Biochemist: The target is a DUF2795 domain-containing protein from Mycobacterium: MTDEEEIELERVLSAISYPCDKAELLRRARADSTDDEVLSRLELLPDRVYEGADEALMFADDSERYQSGDPLT

The starting nanobody, numbered sequentially along the chain, is: QVQLQESGGGLVQAGGSLRLSCAASAAIMELYNMGWYRQAPGKERAAAAAAFTSGRTVAADSVKGRFTISRDNAKNTVYLQMNSLKPEDTAVYYCAAQRPGSLRWSYWGQGTQVTVSS

In silico complex, binder last:
């Protein structure tokens, strides 16, 4: 994910009204952004109710690690 | 210049409990979301729990109701209380810190091994 895509993901998740389940989060994100990398990342989120943007960001980062295999430290 | 230092890992029987500690600076405790990640053998590192600067805490569904994250601002320490441990919880546990609103976690500890035997 590029720096521009990270900024877009952060913006999209911050614009959502919480609490919000995954299905509604995806609907709002698709209405707000056309960035394929951002939307693909959000599709990998766990199916749960998100209580805030930082929670969604935490699980979105976790999804990137499953895809990219980023090394620790 | 270690920013985060984990301790408290070890060997524990299934059904047991363990408390992990993460020592952080006062600046990090004041300004950052704090979290615990874990990496099981042969798996990607995954979020386990977080304590946000808002005061809210979360846990991954796989540990919800069993793991509790907390902060002690007087000691500049974050804890992970792990109850009802299962062999599946065997992993290296990492403390991490994140600026609010950021996707990335900027600081990582070196990790502490937790092994749960049946």
């Amino acid at each position: 994910m590029t720096d521009e895509e990270e900024i877009e993901l952060e913006r999209v998740l911050s614009a959502i009204s919480y609490p919000c389940d995954k299905a509604e989060l995806l609907r709002r994100a698709r209405a707000d952004s056309t960035d394929d990398e951002v939307l693909s990342r959000l599709e990998l989120l766990p199916d749960r109710v998100y209580e805030g943007a930082d929670e969604a960001l935490m699980f979105a980062d976790d999804s990137e690690r499953y895809q990219s295999g980023d090394p620790l430290t | 210049q270690v920013q985060l230092q984990e301790s408290g890992g070890g060997l524990v029987q299934a059904g047991g409990s363990l408390r992990l500690s993460c020592a952080a600076s006062a600046a990090i405790m004041e300004l950052y979301n704090m979290g615990w990640y874990r990496q099981a053998p042969g798996k990607e590192r995954a979020a386990a729990a977080a304590a946000f600067t808002s005061g809210r805490t979360v846990a991954a569904d796989s540990v919800k109701g069993r793991f509790t994250i907390s902060r002690d601002n007087a000691k500049n320490t974050v804890y992970l209380q792990m109850n009802s441990l299962k062999p599946e919880d065997t992993a290296v546990y990492y403390c991490a810190a994140q600026r609010p609103g950021s996707l990335r976690w900027s600081y990582w500890g070196q990790g502490t091994q937790v092994t749960v035997s049946s």

Structural biologist: Every structure and outcome here is a prediction, with nothing measured.

Biochemist: What happens with valine in place of the binder's Ala50, asparagine in place of Gly101 and glycine in place of Arg104?

Structural biologist: Computed binding goes down. In the parent sequence, Ala50 touches the target's Met58, Gly101 makes a backbone hydrogen bond to its Asp54, and Arg104 pairs with its Glu6. The mutant has no reliable pose, so I can't separate the three effects.

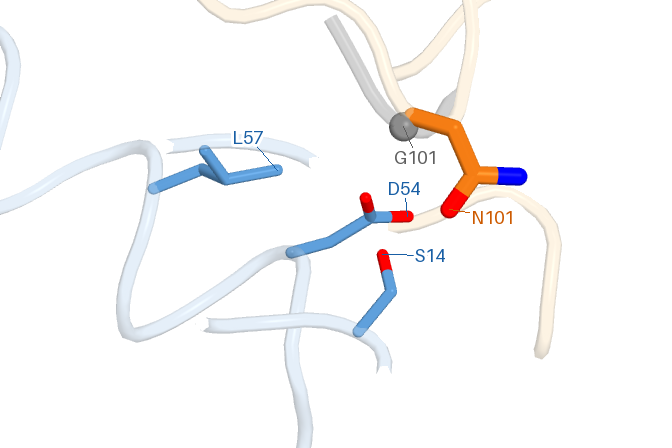
Asparagine in place of Gly101, overlaid on the parent pose near Asp54 and Leu57, with the old side chain gray, the new orange and target residues blue. In every panel, a dashed line is a polar contact in that particular model; the text counts only contacts that most of the models share.

Biochemist: And serine in place of Leu103, in CDR3?

Structural biologist: It ranks lower. Leucine lies against the target's Glu6, Leu9, Glu10, Leu57 and Asp61. Serine keeps the backbone bond to Glu10 and adds another hydrogen bond there, but loses the other four residues, and the pose shifts. Polar bonding seems a poor substitute for that broad packing.

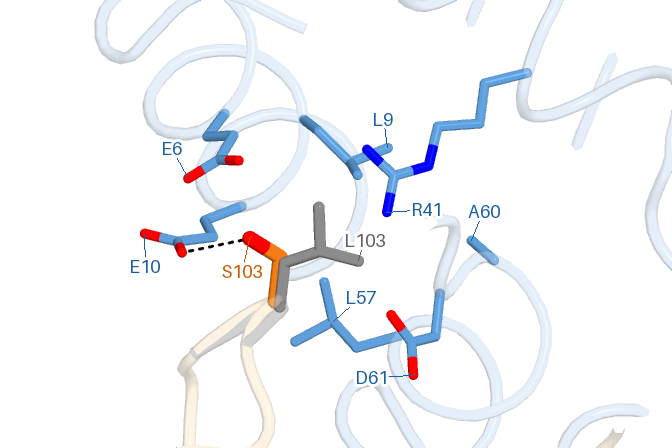
Serine in place of Leu103, with target Leu9, Glu10 and Leu57.

Biochemist: Arginine in place of Val58, in CDR2?

Structural biologist: Computed binding drops sharply. Valine rests on the target's Glu55 and Met58, whereas the mutant finds no dependable pose. Despite the nearby acid, a long, charged side chain may not fit here.

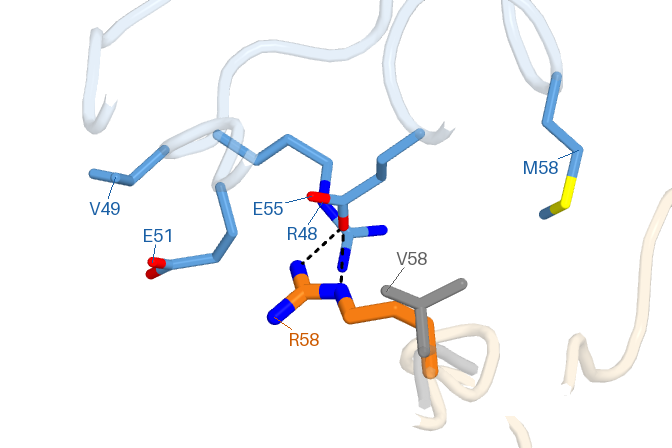
Arginine in place of Val58, with target Glu55 and Met58.

Biochemist: What about glycine in place of Ala50?

Structural biologist: This ranks higher and becomes the parent sequence. Glycine only grazes the target's Met58, and the pose shifts. The binder's Val58 leaves that methionine, but framework Tyr37 meets it, while the binder's Ala47 and Ala60 reach the target's Phe59. Removing the methyl group probably lets the framework settle against this hydrophobic patch.

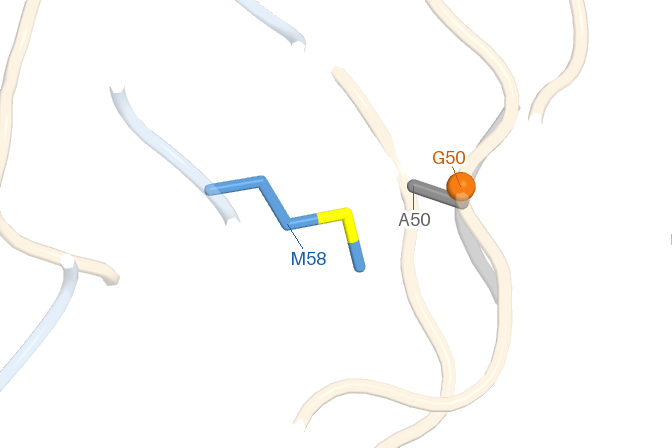
Glycine in place of Ala50, with target Met58.

Biochemist: Leucine in place of Gly101, with tyrosine in place of Leu103?

Structural biologist: Computed binding goes up, and both are carried forward. Leu101 preserves the backbone bond to the target's Asp54. Tyr103 retains most of leucine's packing and adds hydrogen bonds to the target's Arg41 and Asp61. Those bonds may help, but neither mutation is tried alone.

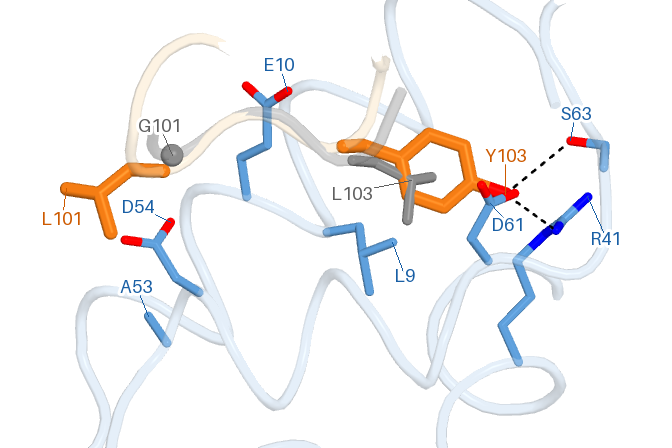
Tyrosine in place of Leu103 and leucine in place of Gly101, with target Arg41, Asp54 and Asp61.

Biochemist: Aspartate in place of Ala59, lysine in place of Trp105 and tryptophan in place of Ser106?

Structural biologist: The mutant ranks far lower, with no trustworthy pose. In the parent sequence, Ala59 bonds through its backbone to the target's Arg48, Trp105 covers its Met58, and Ser106 has no stable contact. Losing the ring on methionine could hurt, though any of the three may contribute.

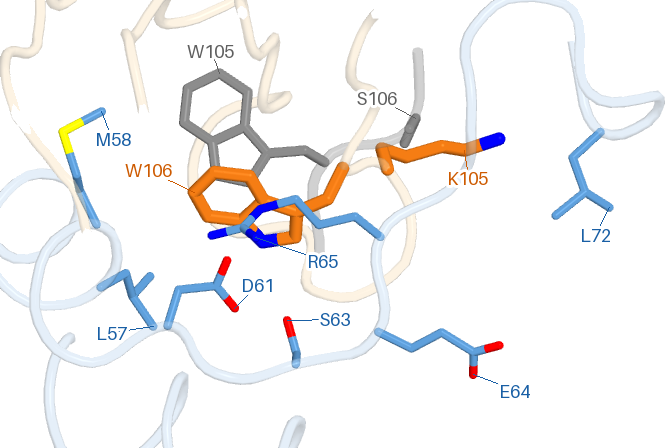
Tryptophan in place of Ser106 and lysine in place of Trp105, with target Met58 and Asp61.

Biochemist: Glycine in place of Leu101, arginine in place of Ser102 and leucine in place of Tyr103?

Structural biologist: Up goes computed binding, giving a new parent sequence. Ser102 only brushes the target, whereas arginine forms a salt bridge with its Glu10. Gly101 keeps the Asp54 bond, and Leu103 trades tyrosine's side-chain hydrogen bonds for contact with the target's Ala60. Both are reversions, so Arg102 alone separates this from the earlier Gly50 mutant, which it outranks.

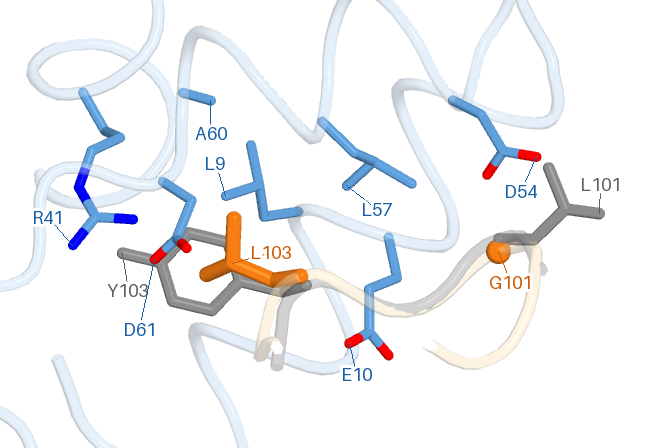
Leucine in place of Tyr103 and glycine in place of Leu101, with target Glu10, Asp54 and Leu57.

Biochemist: How does proline in place of Phe52 fare?

Structural biologist: Much lower in the ranking. This CDR2 phenylalanine spans the target's Asp54, Glu55 and Met58, while proline holds no lasting contact. It lacks the reach and may also distort the loop.

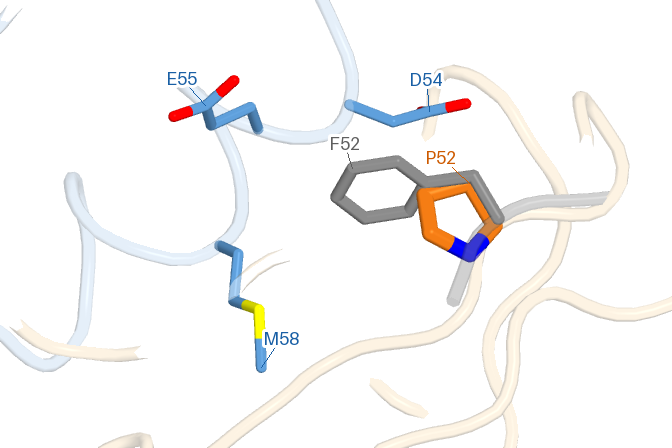
Proline in place of Phe52, with target Asp54, Glu55 and Met58.

Biochemist: Tyrosine in place of Arg56, arginine in place of Val58 and tyrosine in place of Pro100?

Structural biologist: Computed binding falls steeply, and the pose is uncertain. In the parent sequence these residues touch the target's Glu51, Glu55 and, faintly, Asp54, respectively. Arg58 is the main suspect, having done similar damage alone.

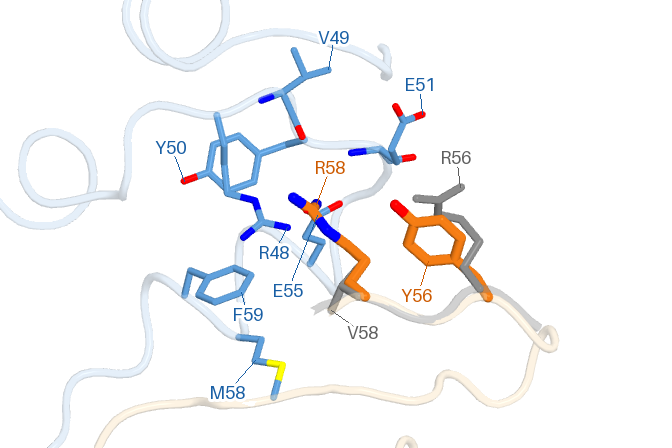
Arginine in place of Val58 and tyrosine in place of Arg56, overlaid on the parent pose near target Glu51 and Glu55.

Biochemist: Tyrosine in place of Phe52, aspartate in place of Arg56 and glycine in place of Pro100?

Structural biologist: That ranks far lower, without a credible pose. Aspartate would bring negative charge toward the target's Glu51, tyrosine adds a hydroxyl to the ring on its helix, and glycine may loosen CDR3. Their individual effects are unresolved.

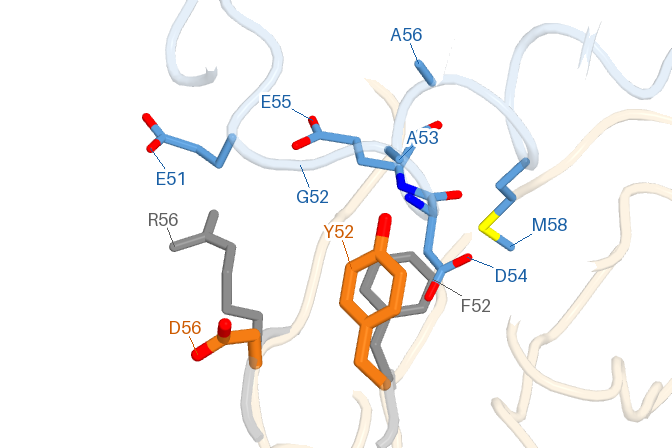
Tyrosine in place of Phe52 and aspartate in place of Arg56, overlaid on the parent pose near target Glu51 and Glu55.

Biochemist: Tyrosine in place of Gly101, plus alanine in place of Leu103?

Structural biologist: Computed binding goes down a long way. Tyr101 keeps its backbone bond and gains packing on the target's Ala53 and Asp54, but Ala103 loses the target's Leu9, Leu57, Ala60 and Asp61. As with serine, shrinking position 103 is the likely cost.

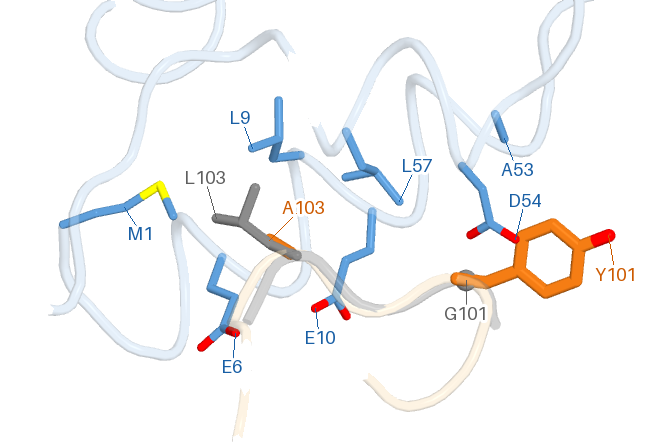
Alanine in place of Leu103 and tyrosine in place of Gly101, with target Leu9, Asp54 and Leu57.

Biochemist: Histidine in place of Arg102 and tyrosine in place of Trp105?

Structural biologist: The pair ranks much lower. Histidine, shorter and mostly neutral, loses the salt bridge to the target's Glu10, and tyrosine's smaller ring hardly reaches its Met58. Either loss could matter.

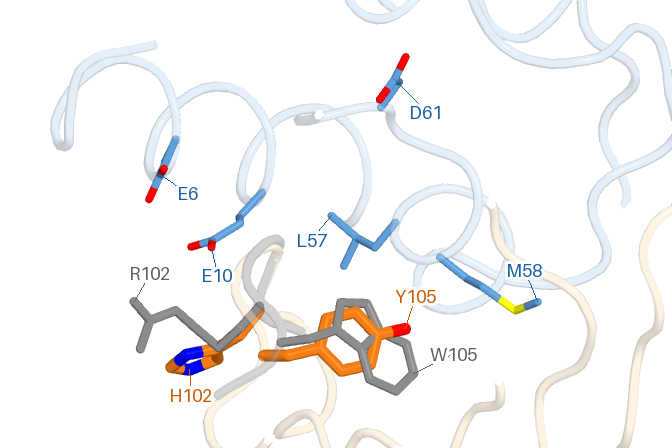
Tyrosine in place of Trp105 and histidine in place of Arg102, with target Glu10 and Met58.

Biochemist: Histidine in place of Phe52, with valine in place of Arg56?

Structural biologist: There's a large fall in computed binding, and no pose to rely on. A smaller, polar ring may replace phenylalanine poorly on the target's helix, and valine may not reach its Glu51, but both are guesses.

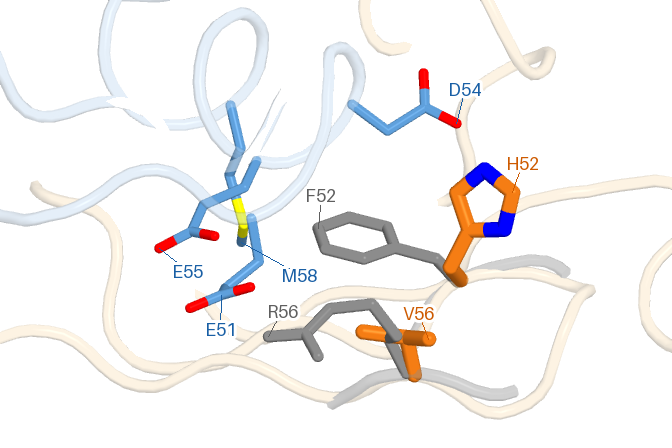
Histidine in place of Phe52 and valine in place of Arg56, overlaid on the parent pose near target Glu51 and Met58.

Biochemist: Leucine in place of Ala59?

Structural biologist: It ranks about level, so the parent sequence stays. The hydrogen bond to the target's Arg48 comes from the backbone, which leucine supplies equally well.

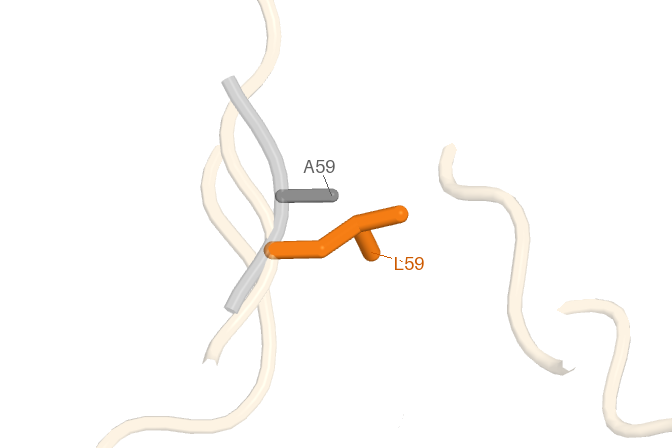
Leucine in place of Ala59, with no target residue near enough to draw.

Biochemist: Arginine in place of Gly50 and valine in place of Trp105?

Structural biologist: Computed binding goes down heavily. Arginine reaches the target's Met58, but valine loses it. The pose shifts, pulling the binder's Tyr37 and Ala47 off the hydrophobic patch and bringing its Arg56 near the target's like-charged Arg48. Bulk at position 50 may undo the closer fit, though the missing tryptophan could matter too.

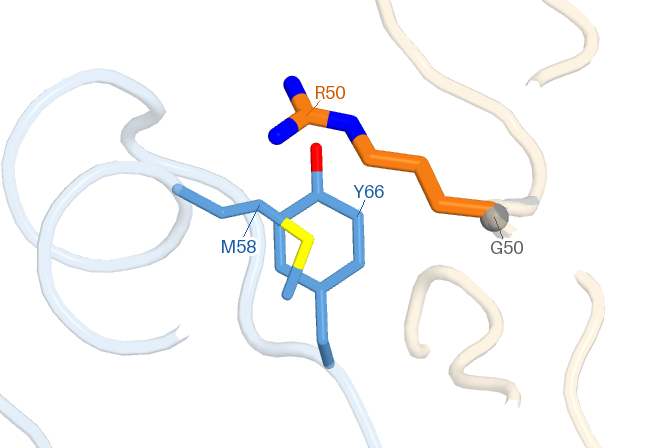
Arginine in place of Gly50, with the old binder overlaid on the new pose near target Met58 and Tyr66.

Biochemist: Aspartate in place of Gly50, phenylalanine in place of Arg102 and arginine in place of Trp105?

Structural biologist: It ranks far below the parent sequence, and its pose can't be trusted. The mutations put charges where the target's Met58 would sit and remove the partner for its Glu10, so several causes are plausible.

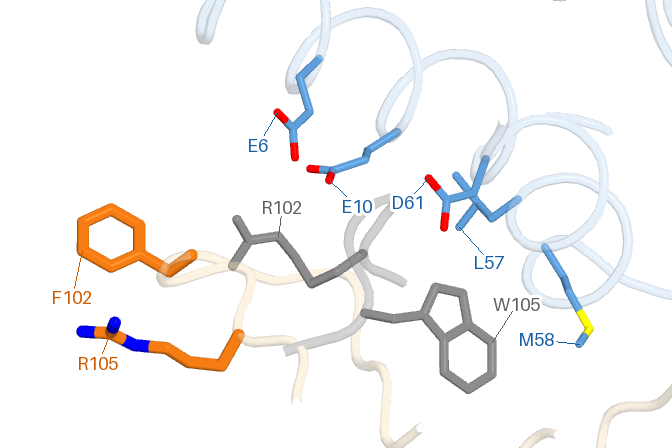
Phenylalanine in place of Arg102 and arginine in place of Trp105, overlaid on the parent pose near target Glu10 and Met58.

Biochemist: Lysine in place of Arg102?

Structural biologist: Computed binding is essentially unchanged, and arginine stays. Lysine also forms the salt bridge with the target's Glu10, suggesting that a long, positive side chain is what counts.

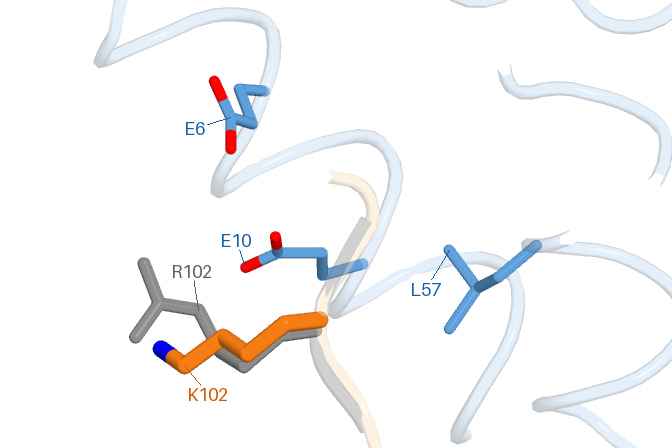
Lysine in place of Arg102, with target Glu6, Glu10 and Leu57.

Biochemist: Methionine in place of Phe52 and glycine in place of Arg104?

Structural biologist: This mutant ranks far lower. Methionine keeps contact with the target's Asp54 but loses its Glu55 and Met58, while glycine gives up the packing and salt bridge with its Glu6. Both losses may contribute.

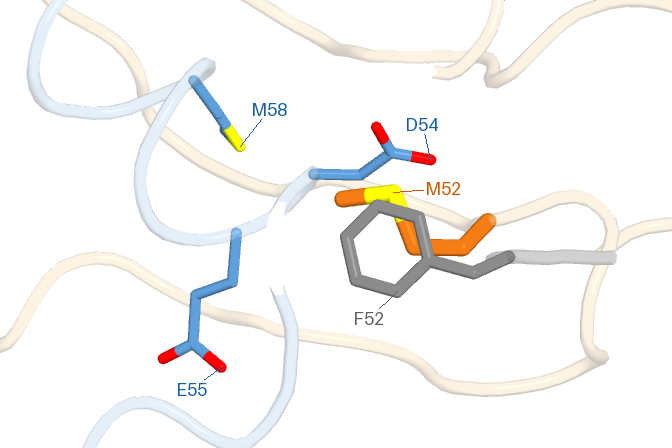
Methionine in place of Phe52, with target Asp54, Glu55 and Met58.

Biochemist: And tyrosine in place of Arg56, alone?

Structural biologist: The ranking barely moves, and the parent sequence is kept. Tyrosine lies against the target's Glu51 as arginine does, so positive charge appears dispensable here. That further implicates the other mutations in the earlier triple mutant containing Tyr56.

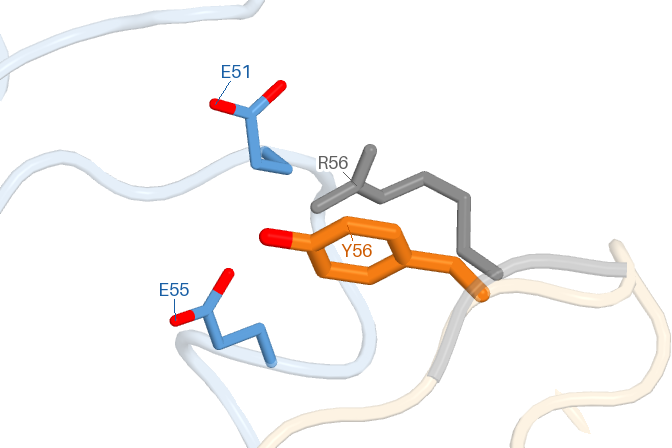
Tyrosine in place of Arg56, with target Glu51 and Glu55.

Biochemist: Which design comes out best overall?

Structural biologist: The one with glycine in place of Ala50 and arginine in place of Ser102. It ranks far above the start, with a confidently predicted interface: QVQLQESGGGLVQAGGSLRLSCAASAAIMELYNMGWYRQAPGKERAAAAGAFTSGRTVAADSVKGRFTISRDNAKNTVYLQMNSLKPEDTAVYYCAAQRPGRLRWSYWGQGTQVTVSS

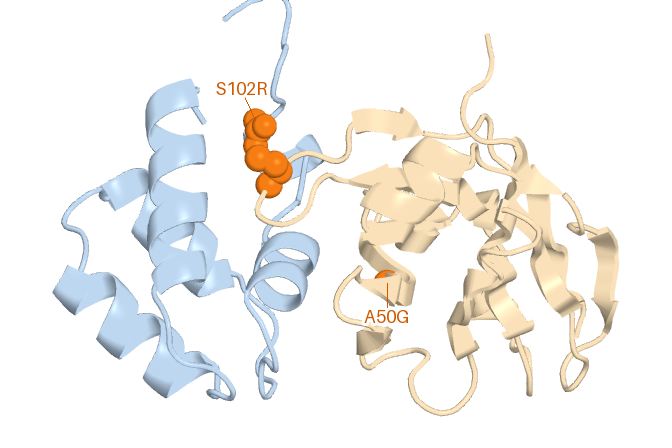
The final complex, with the target pale blue, the binder pale orange and the changed side chains as orange spheres.

Biochemist: What does this target want from a binder?

Structural biologist: The predictions favor hydrophobic cover for its Met58 and Phe59, supplied by the binder's Tyr37, Ala47, Phe52 and Trp105, with glycine at position 50 apparently leaving room. In CDR3, they favor a large side chain at 103, leucine or possibly tyrosine, against the target's Leu9 and Leu57. Positive residues flank it: arginine or lysine at 102 for the target's Glu10, and arginine at 104 for its Glu6, although Arg104 and Trp105 are only ever changed alongside other residues.

Binder positions 59 and 101 bond through the backbone and can accept leucine, and position 56 takes arginine or tyrosine. The predictions argue against shrinking 103, putting arginine at 58 or replacing the ring at 52, and more tentatively against bulk or charge at 50. Even on this acidic target, added positive charge seems to help only where it fits and reaches a partner.